# Nanobody substitutions against a plasmid stabilization protein

The target is a plasmid stabilization protein from Hyphomicrobiales: MIVVLTNEAKADLERIGDFIAADNPRRAETFIAELLDRCLRLAEMPQAYPLIPRYEQSGIRRRPYENYLVFYRVTQTRVEILHILNGAQDYESILFPQS

The starting nanobody, numbered sequentially along its chain, is: QVQLQESGGGLEQAGDSLRLSCAASGLFVSAFVMGWFRQAPGKEREFVAYINGNGGSTYYTNSVKGRFTISRDNAKNTVYLQMNSLKPEDTAVYYCARAWLIDAAGAVEDVDYWGQGTQVTVSS

All structures and outcomes here are computer predictions, and none has been confirmed by experiment.

## 1. L101->I

Binder L101 sits in CDR3, and its partners are unknown because the starting design cannot be placed reliably on the target. Predicted binding with L101->I is about steady. The placement remains uncertain, and the starting design stays the incumbent.

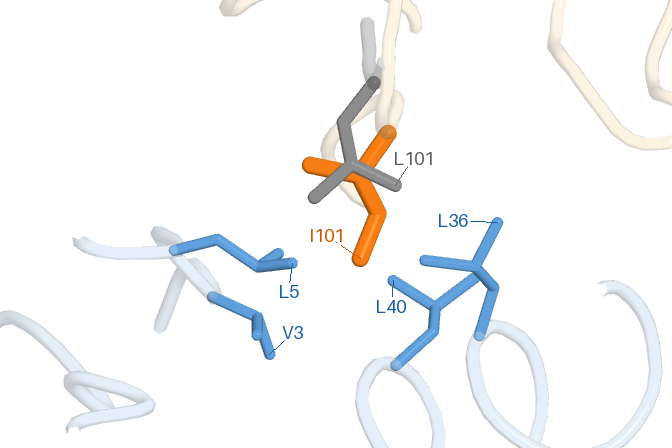
L101->I near target V3, L5, L36 and L40, with the old side chain gray, the new one orange and target residues blue. Each close-up shows one of several predicted models, with close polar atoms joined by dashes; the discussion ignores those that don't recur across predictions.

## 2. W100->F

The neighboring CDR3 residue, W100, likewise has no dependable contacts. W100->F yields a binder predicted to grip the target less firmly than the incumbent. The mutant has no clear docking position either, but tryptophan's larger ring system may offer burial that phenylalanine cannot.

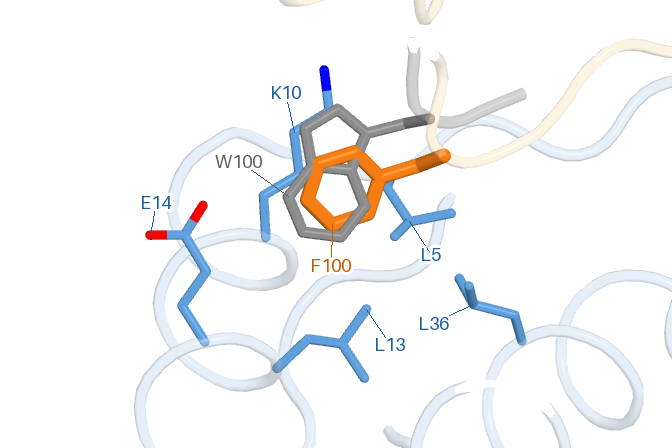
W100->F near target L5, K10, L13, E14 and L36.

## 3. W100->E

Here the same tryptophan, its partners unresolved, becomes a charged glutamate. With W100->E, modelled binding gets worse. No trustworthy contacts emerge, though both results at this position suggest a need for a large, mostly nonpolar side chain.

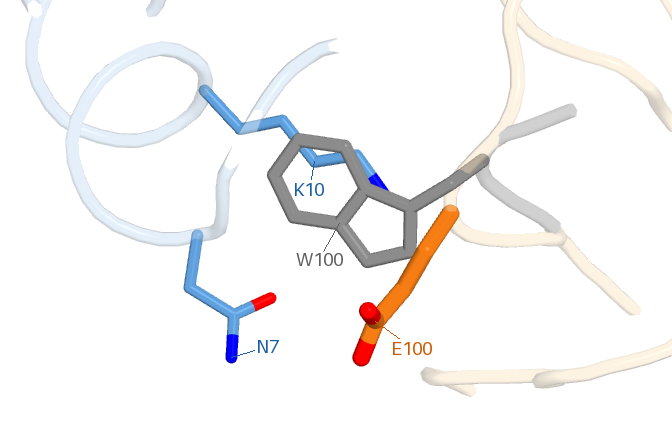
W100->E near target N7 and K10, with the old binder overlaid on the new pose.

## 4. F28->E

Binder F28 is in CDR1, with no contacts that can be assigned yet. What happens to predicted binding with F28->E is that it goes down. The docking stays unsettled, so it is only a guess that a charge cannot replace the ring's nonpolar surface.

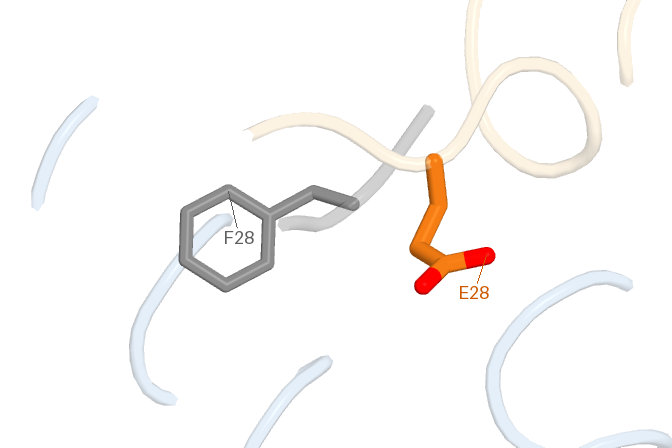
F28->E, with the old binder overlaid on the new pose and no target residue close enough to draw.

## 5. D112->M

Binder D112 lies late in CDR3, also without known partners. Where D112->M is made, the computed affinity slips. Methionine removes a negative charge that may be useful, but the complex is too uncertain to show why.

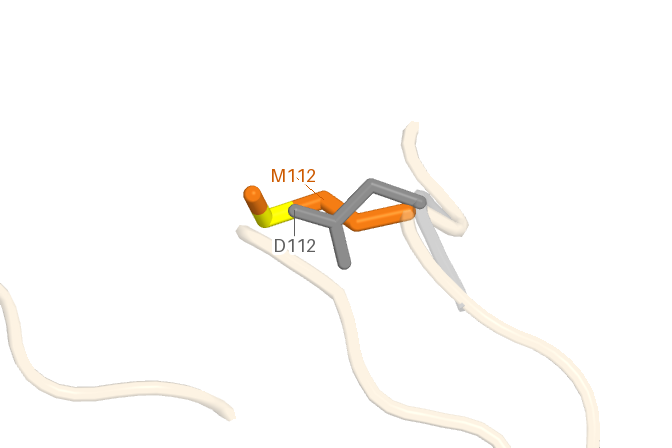
D112->M, with the old binder overlaid on the new pose and no target residue close enough to draw.

## 6. D110->N

D110, another CDR3 aspartate with unresolved contacts, becomes its neutral amide. The predicted verdict on D110->N is little change. N110 hydrogen-bonds to the backbone of target V3, in a strand, yet that brings no clear gain and the starting design remains the incumbent.

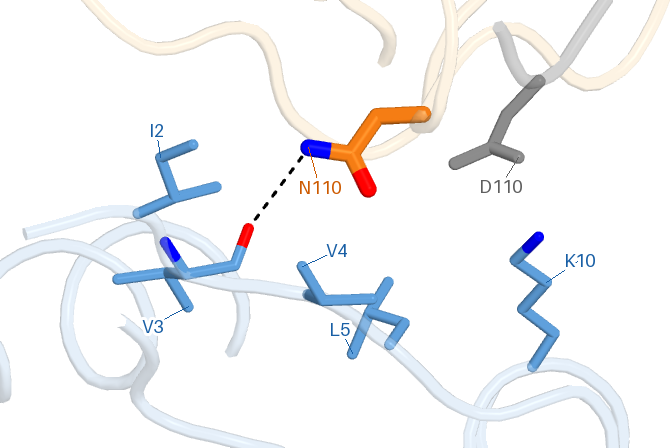
D110->N near target I2, V3, V4, L5 and K10.

## 7. N54->L

Binder N54 is a polar CDR2 residue whose position against the target is undetermined. N54->L gives a binder expected to hold the target more firmly, and it becomes the incumbent. The complex now has a usable pose, but L54 makes no consistent contact in it, so direct contacts do not explain the gain.

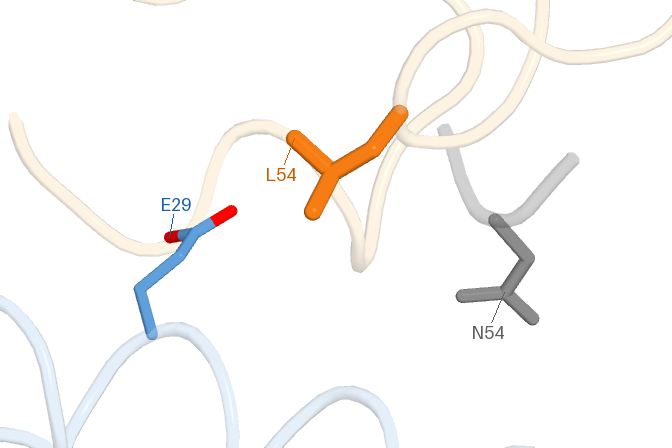
N54->L near target E29, with the old binder overlaid on the new pose.

## 8. L54->Y

The newly installed L54, which has no regular target partner, becomes tyrosine. When it comes to L54->Y, predicted binding stays about where it was. Y54 reaches target A33, E34 and D37, but touching this largely acidic patch apparently adds little. Leucine is kept.

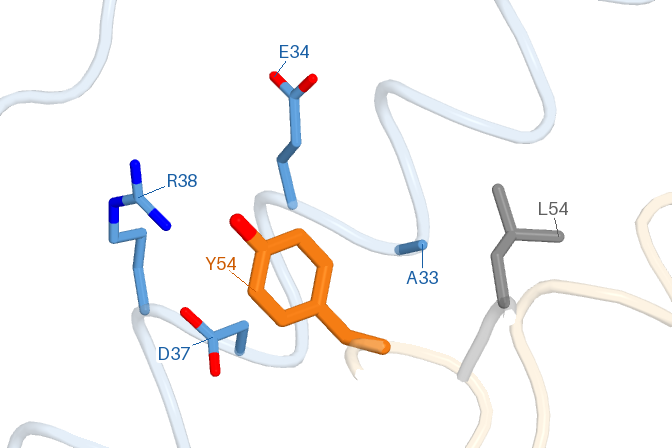
L54->Y near target A33, E34, D37 and R38, with the old binder overlaid on the new pose.

## 9. F28->L

In the incumbent, binder F28 rests against target G17, A28 and E29, all in helices. With F28->L, computed binding goes down. The mutant can no longer be docked with confidence. Glycine and alanine leave room on a helical surface, and a flat ring plausibly covers it better than a branched leucine.

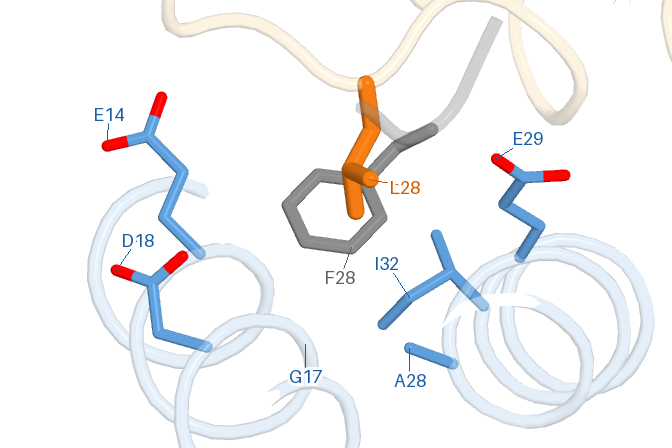
F28->L near target E14, G17, D18, A28, E29 and I32.

## 10. F28->R

The same ring, lying on target G17, A28 and E29, now becomes arginine. With F28->R, the predicted affinity falls sharply. The pose again becomes unreliable. Target D18 and E29 might seem to invite a positive charge, but the site appears to prefer the nonpolar ring.

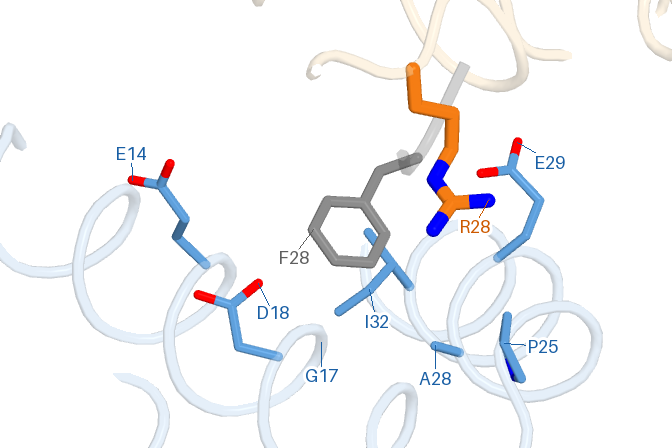
F28->R near target E14, G17, D18, A28 and E29, with the mutant overlaid on the earlier design's pose.

## 11. N52->R

Binder N52, in CDR2, has no persistent contact with the target. Predicted binding with N52->R is improved, and this mutant takes over as the incumbent.

R52 lies against target L40. In CDR3, binder L101 also gains L40, D103 meets target I2, and D112 forms a salt bridge with target K10. Arginine's long side chain can present a nonpolar stem to a leucine, and the wider changes suggest that it also helps seat CDR3.

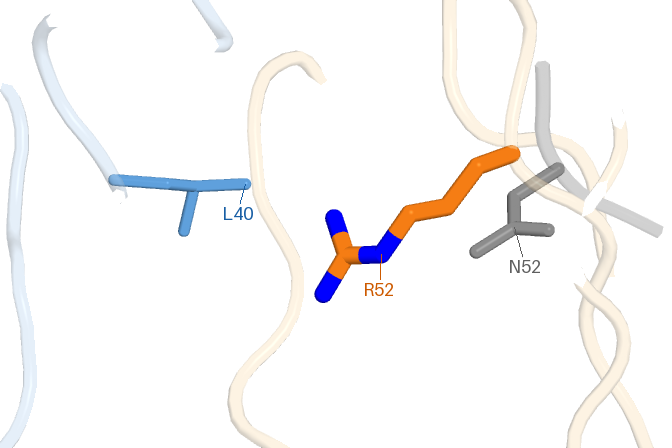
N52->R beside target L40.

## 12. L101->I

Binder L101 now nestles among target V3, L5, L36 and L40, a hydrophobic patch spanning strand and helix. L101->I yields a binder predicted to grip less firmly than the incumbent.

I101 keeps L5 and L36 but loses V3 and L40, and the salt bridge to target K10 passes from binder D112 to D110. Isoleucine branches nearer the backbone and probably fits the patch less well, a difference the poorly docked starting design may have masked.

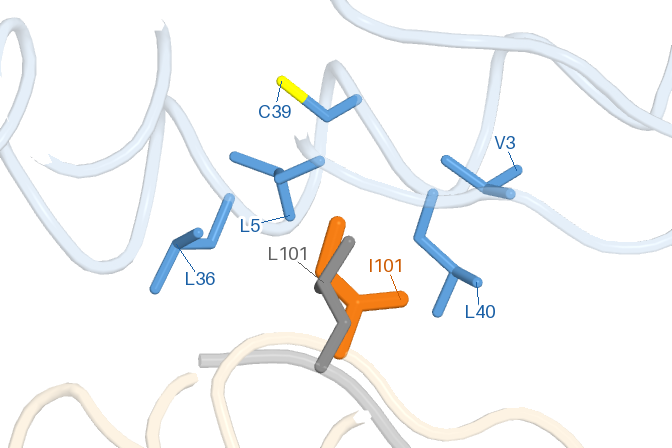
L101->I near target V3, L5, L36, C39 and L40.

## 13. F28->L

With R52 present, binder F28 covers target G17, D18, A21, A28 and E29. This time, modelled binding with F28->L gets much worse. The mutant has no dependable placement, which suggests that the added CDR3 contacts cannot make up for losing the ring.

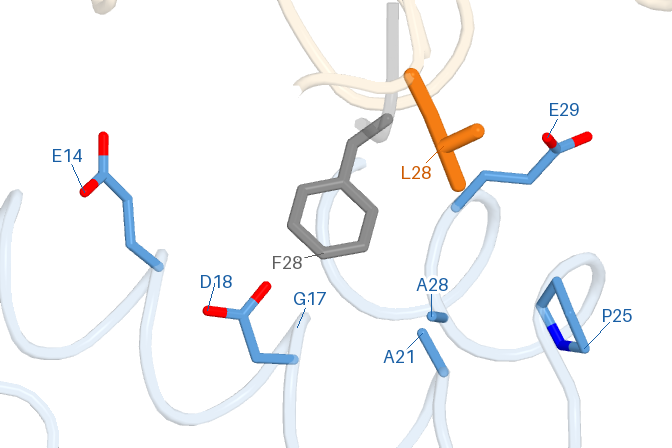
F28->L near target G17, D18, A21, A28 and E29.

## 14. L27->A

Binder L27, in CDR1, only grazes target D18. What happens to predicted binding with L27->A is that it goes up, making this the incumbent.

A27 still just brushes D18, while binder L54 gains contact with target T30. Trimming a bulky, little-used side chain may let the loops settle, though the local contacts do not explain the improvement.

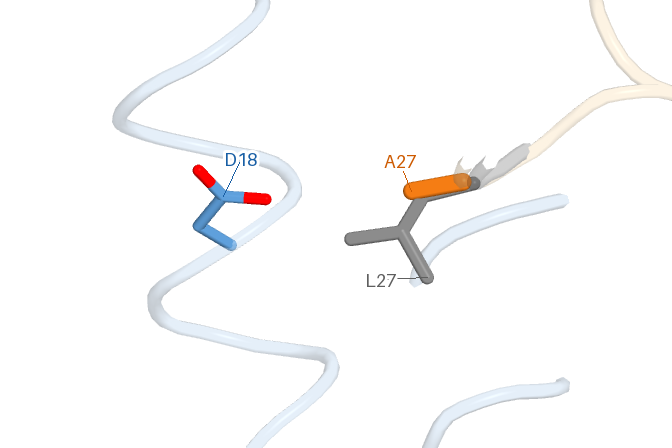
L27->A beside target D18.

## 15. L101->I

In this incumbent, binder L101 touches target L5, L36 and L40. Where L101->I is made, the expected affinity slips.

I101 picks up V3 but again misses L40. Binder A31 also loses target E29, and D112 loses its salt bridge to target K10. The repeat suggests that leucine's shape helps it reach L40 and hold CDR3 in place.

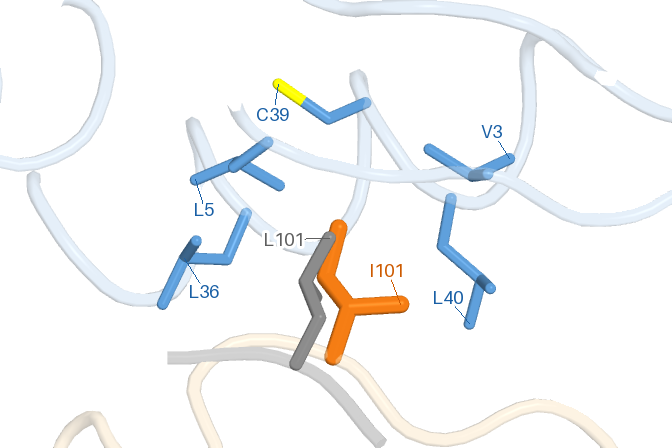
L101->I near target V3, L5, L36, C39 and L40.

## 16. F28->L

Binder F28 now sits against target G17 and E29. The predicted verdict on F28->L is a large loss.

L28 does find a place, touching target G17, A28, E29 and I32, but the rest of the interface shifts. Binder L54 trades target T30 for D37, L101 loses target L40, and D110 replaces D112 in the salt bridge with target K10. Leucine may make its local contacts at the expense of the overall fit.

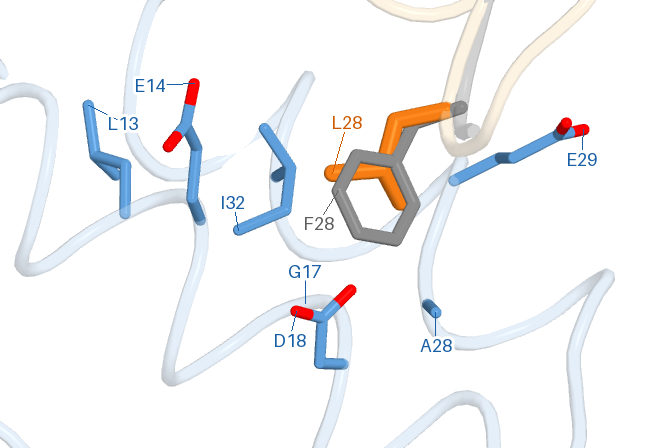
F28->L near target G17, A28, E29 and I32.

## 17. V29->S

Binder V29, in CDR1, has no lasting target contact. V29->S produces a binder predicted to hold the target far less firmly.

S29 makes no regular contact either, yet binder L101 loses target L40 and the salt bridge to target K10 again moves from D112 to D110. The effect looks indirect: valine may brace CDR1 from within, which a small polar serine would do poorly.

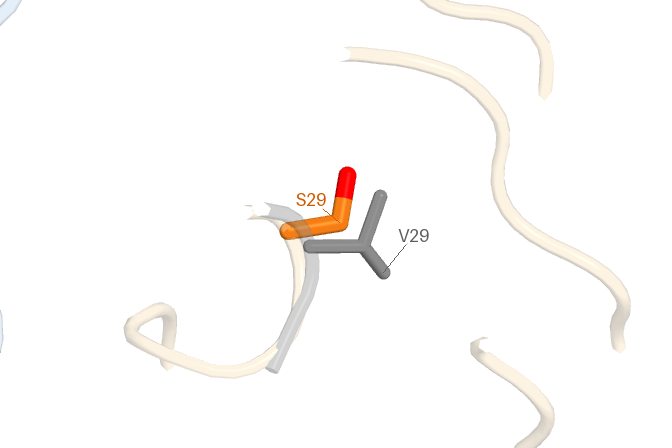
V29->S, with no target residue close enough to draw.

## 18. F28->S

Binder F28, still against target G17 and E29, becomes serine. With F28->S, computed binding gets much worse, and the pose is no longer reliable. Small, aliphatic, acidic and basic replacements have all fared worse here, which points to the aromatic ring as the useful feature.

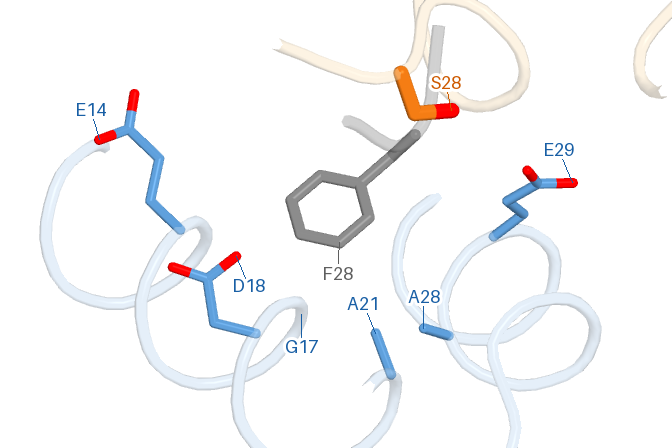
F28->S near target E14, G17, D18, A21, A28 and E29.

## The resulting design

The best design is mutant 14, which carries L27->A, N52->R and N54->L. Its predicted binding is far better than that of the start, and its modelled interface is moderately confident.

Its sequence is: QVQLQESGGGLEQAGDSLRLSCAASGAFVSAFVMGWFRQAPGKEREFVAYIRGLGGSTYYTNSVKGRFTISRDNAKNTVYLQMNSLKPEDTAVYYCARAWLIDAAGAVEDVDYWGQGTQVTVSS

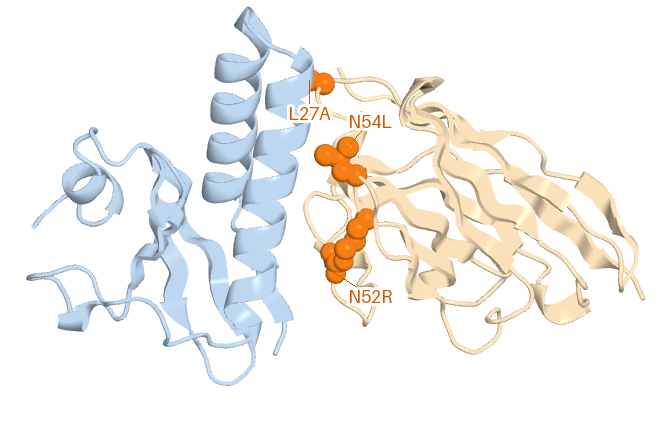
The whole final complex, with the target pale blue, the binder pale orange and the side chains that differ from the start as orange spheres.

## What this target wants

The predictions favor a hydrophobic core supplied by CDR3. Binder W100 spreads its large ring over target L5, K10, L13, E14, I32 and L36, while L101 fits against L5, L36 and L40. At the edges, binder D103 touches target I2, and the acidic D112 forms a salt bridge with target K10.

In CDR1, they favor phenylalanine at binder position 28, against target G17 and E29, with a small alanine at 27 and valine at 29. Binder S30 hydrogen-bonds to target E29 and A31 contacts E29, I32 and A33, though neither was varied.

In CDR2, they favor leucine at 54, which ends up against target T30 and A33; tyrosine did about as well when tried. Arginine at 52 is also favored, although its own contact with target L40 does not persist in the final model.

The predictions argue against shrinking W100, replacing the F28 ring, putting isoleucine at 101, making position 29 a serine or swapping D112 for methionine. Extra contacts at a substituted residue are a poor guide on their own, since the design can still fare worse when contacts elsewhere give way.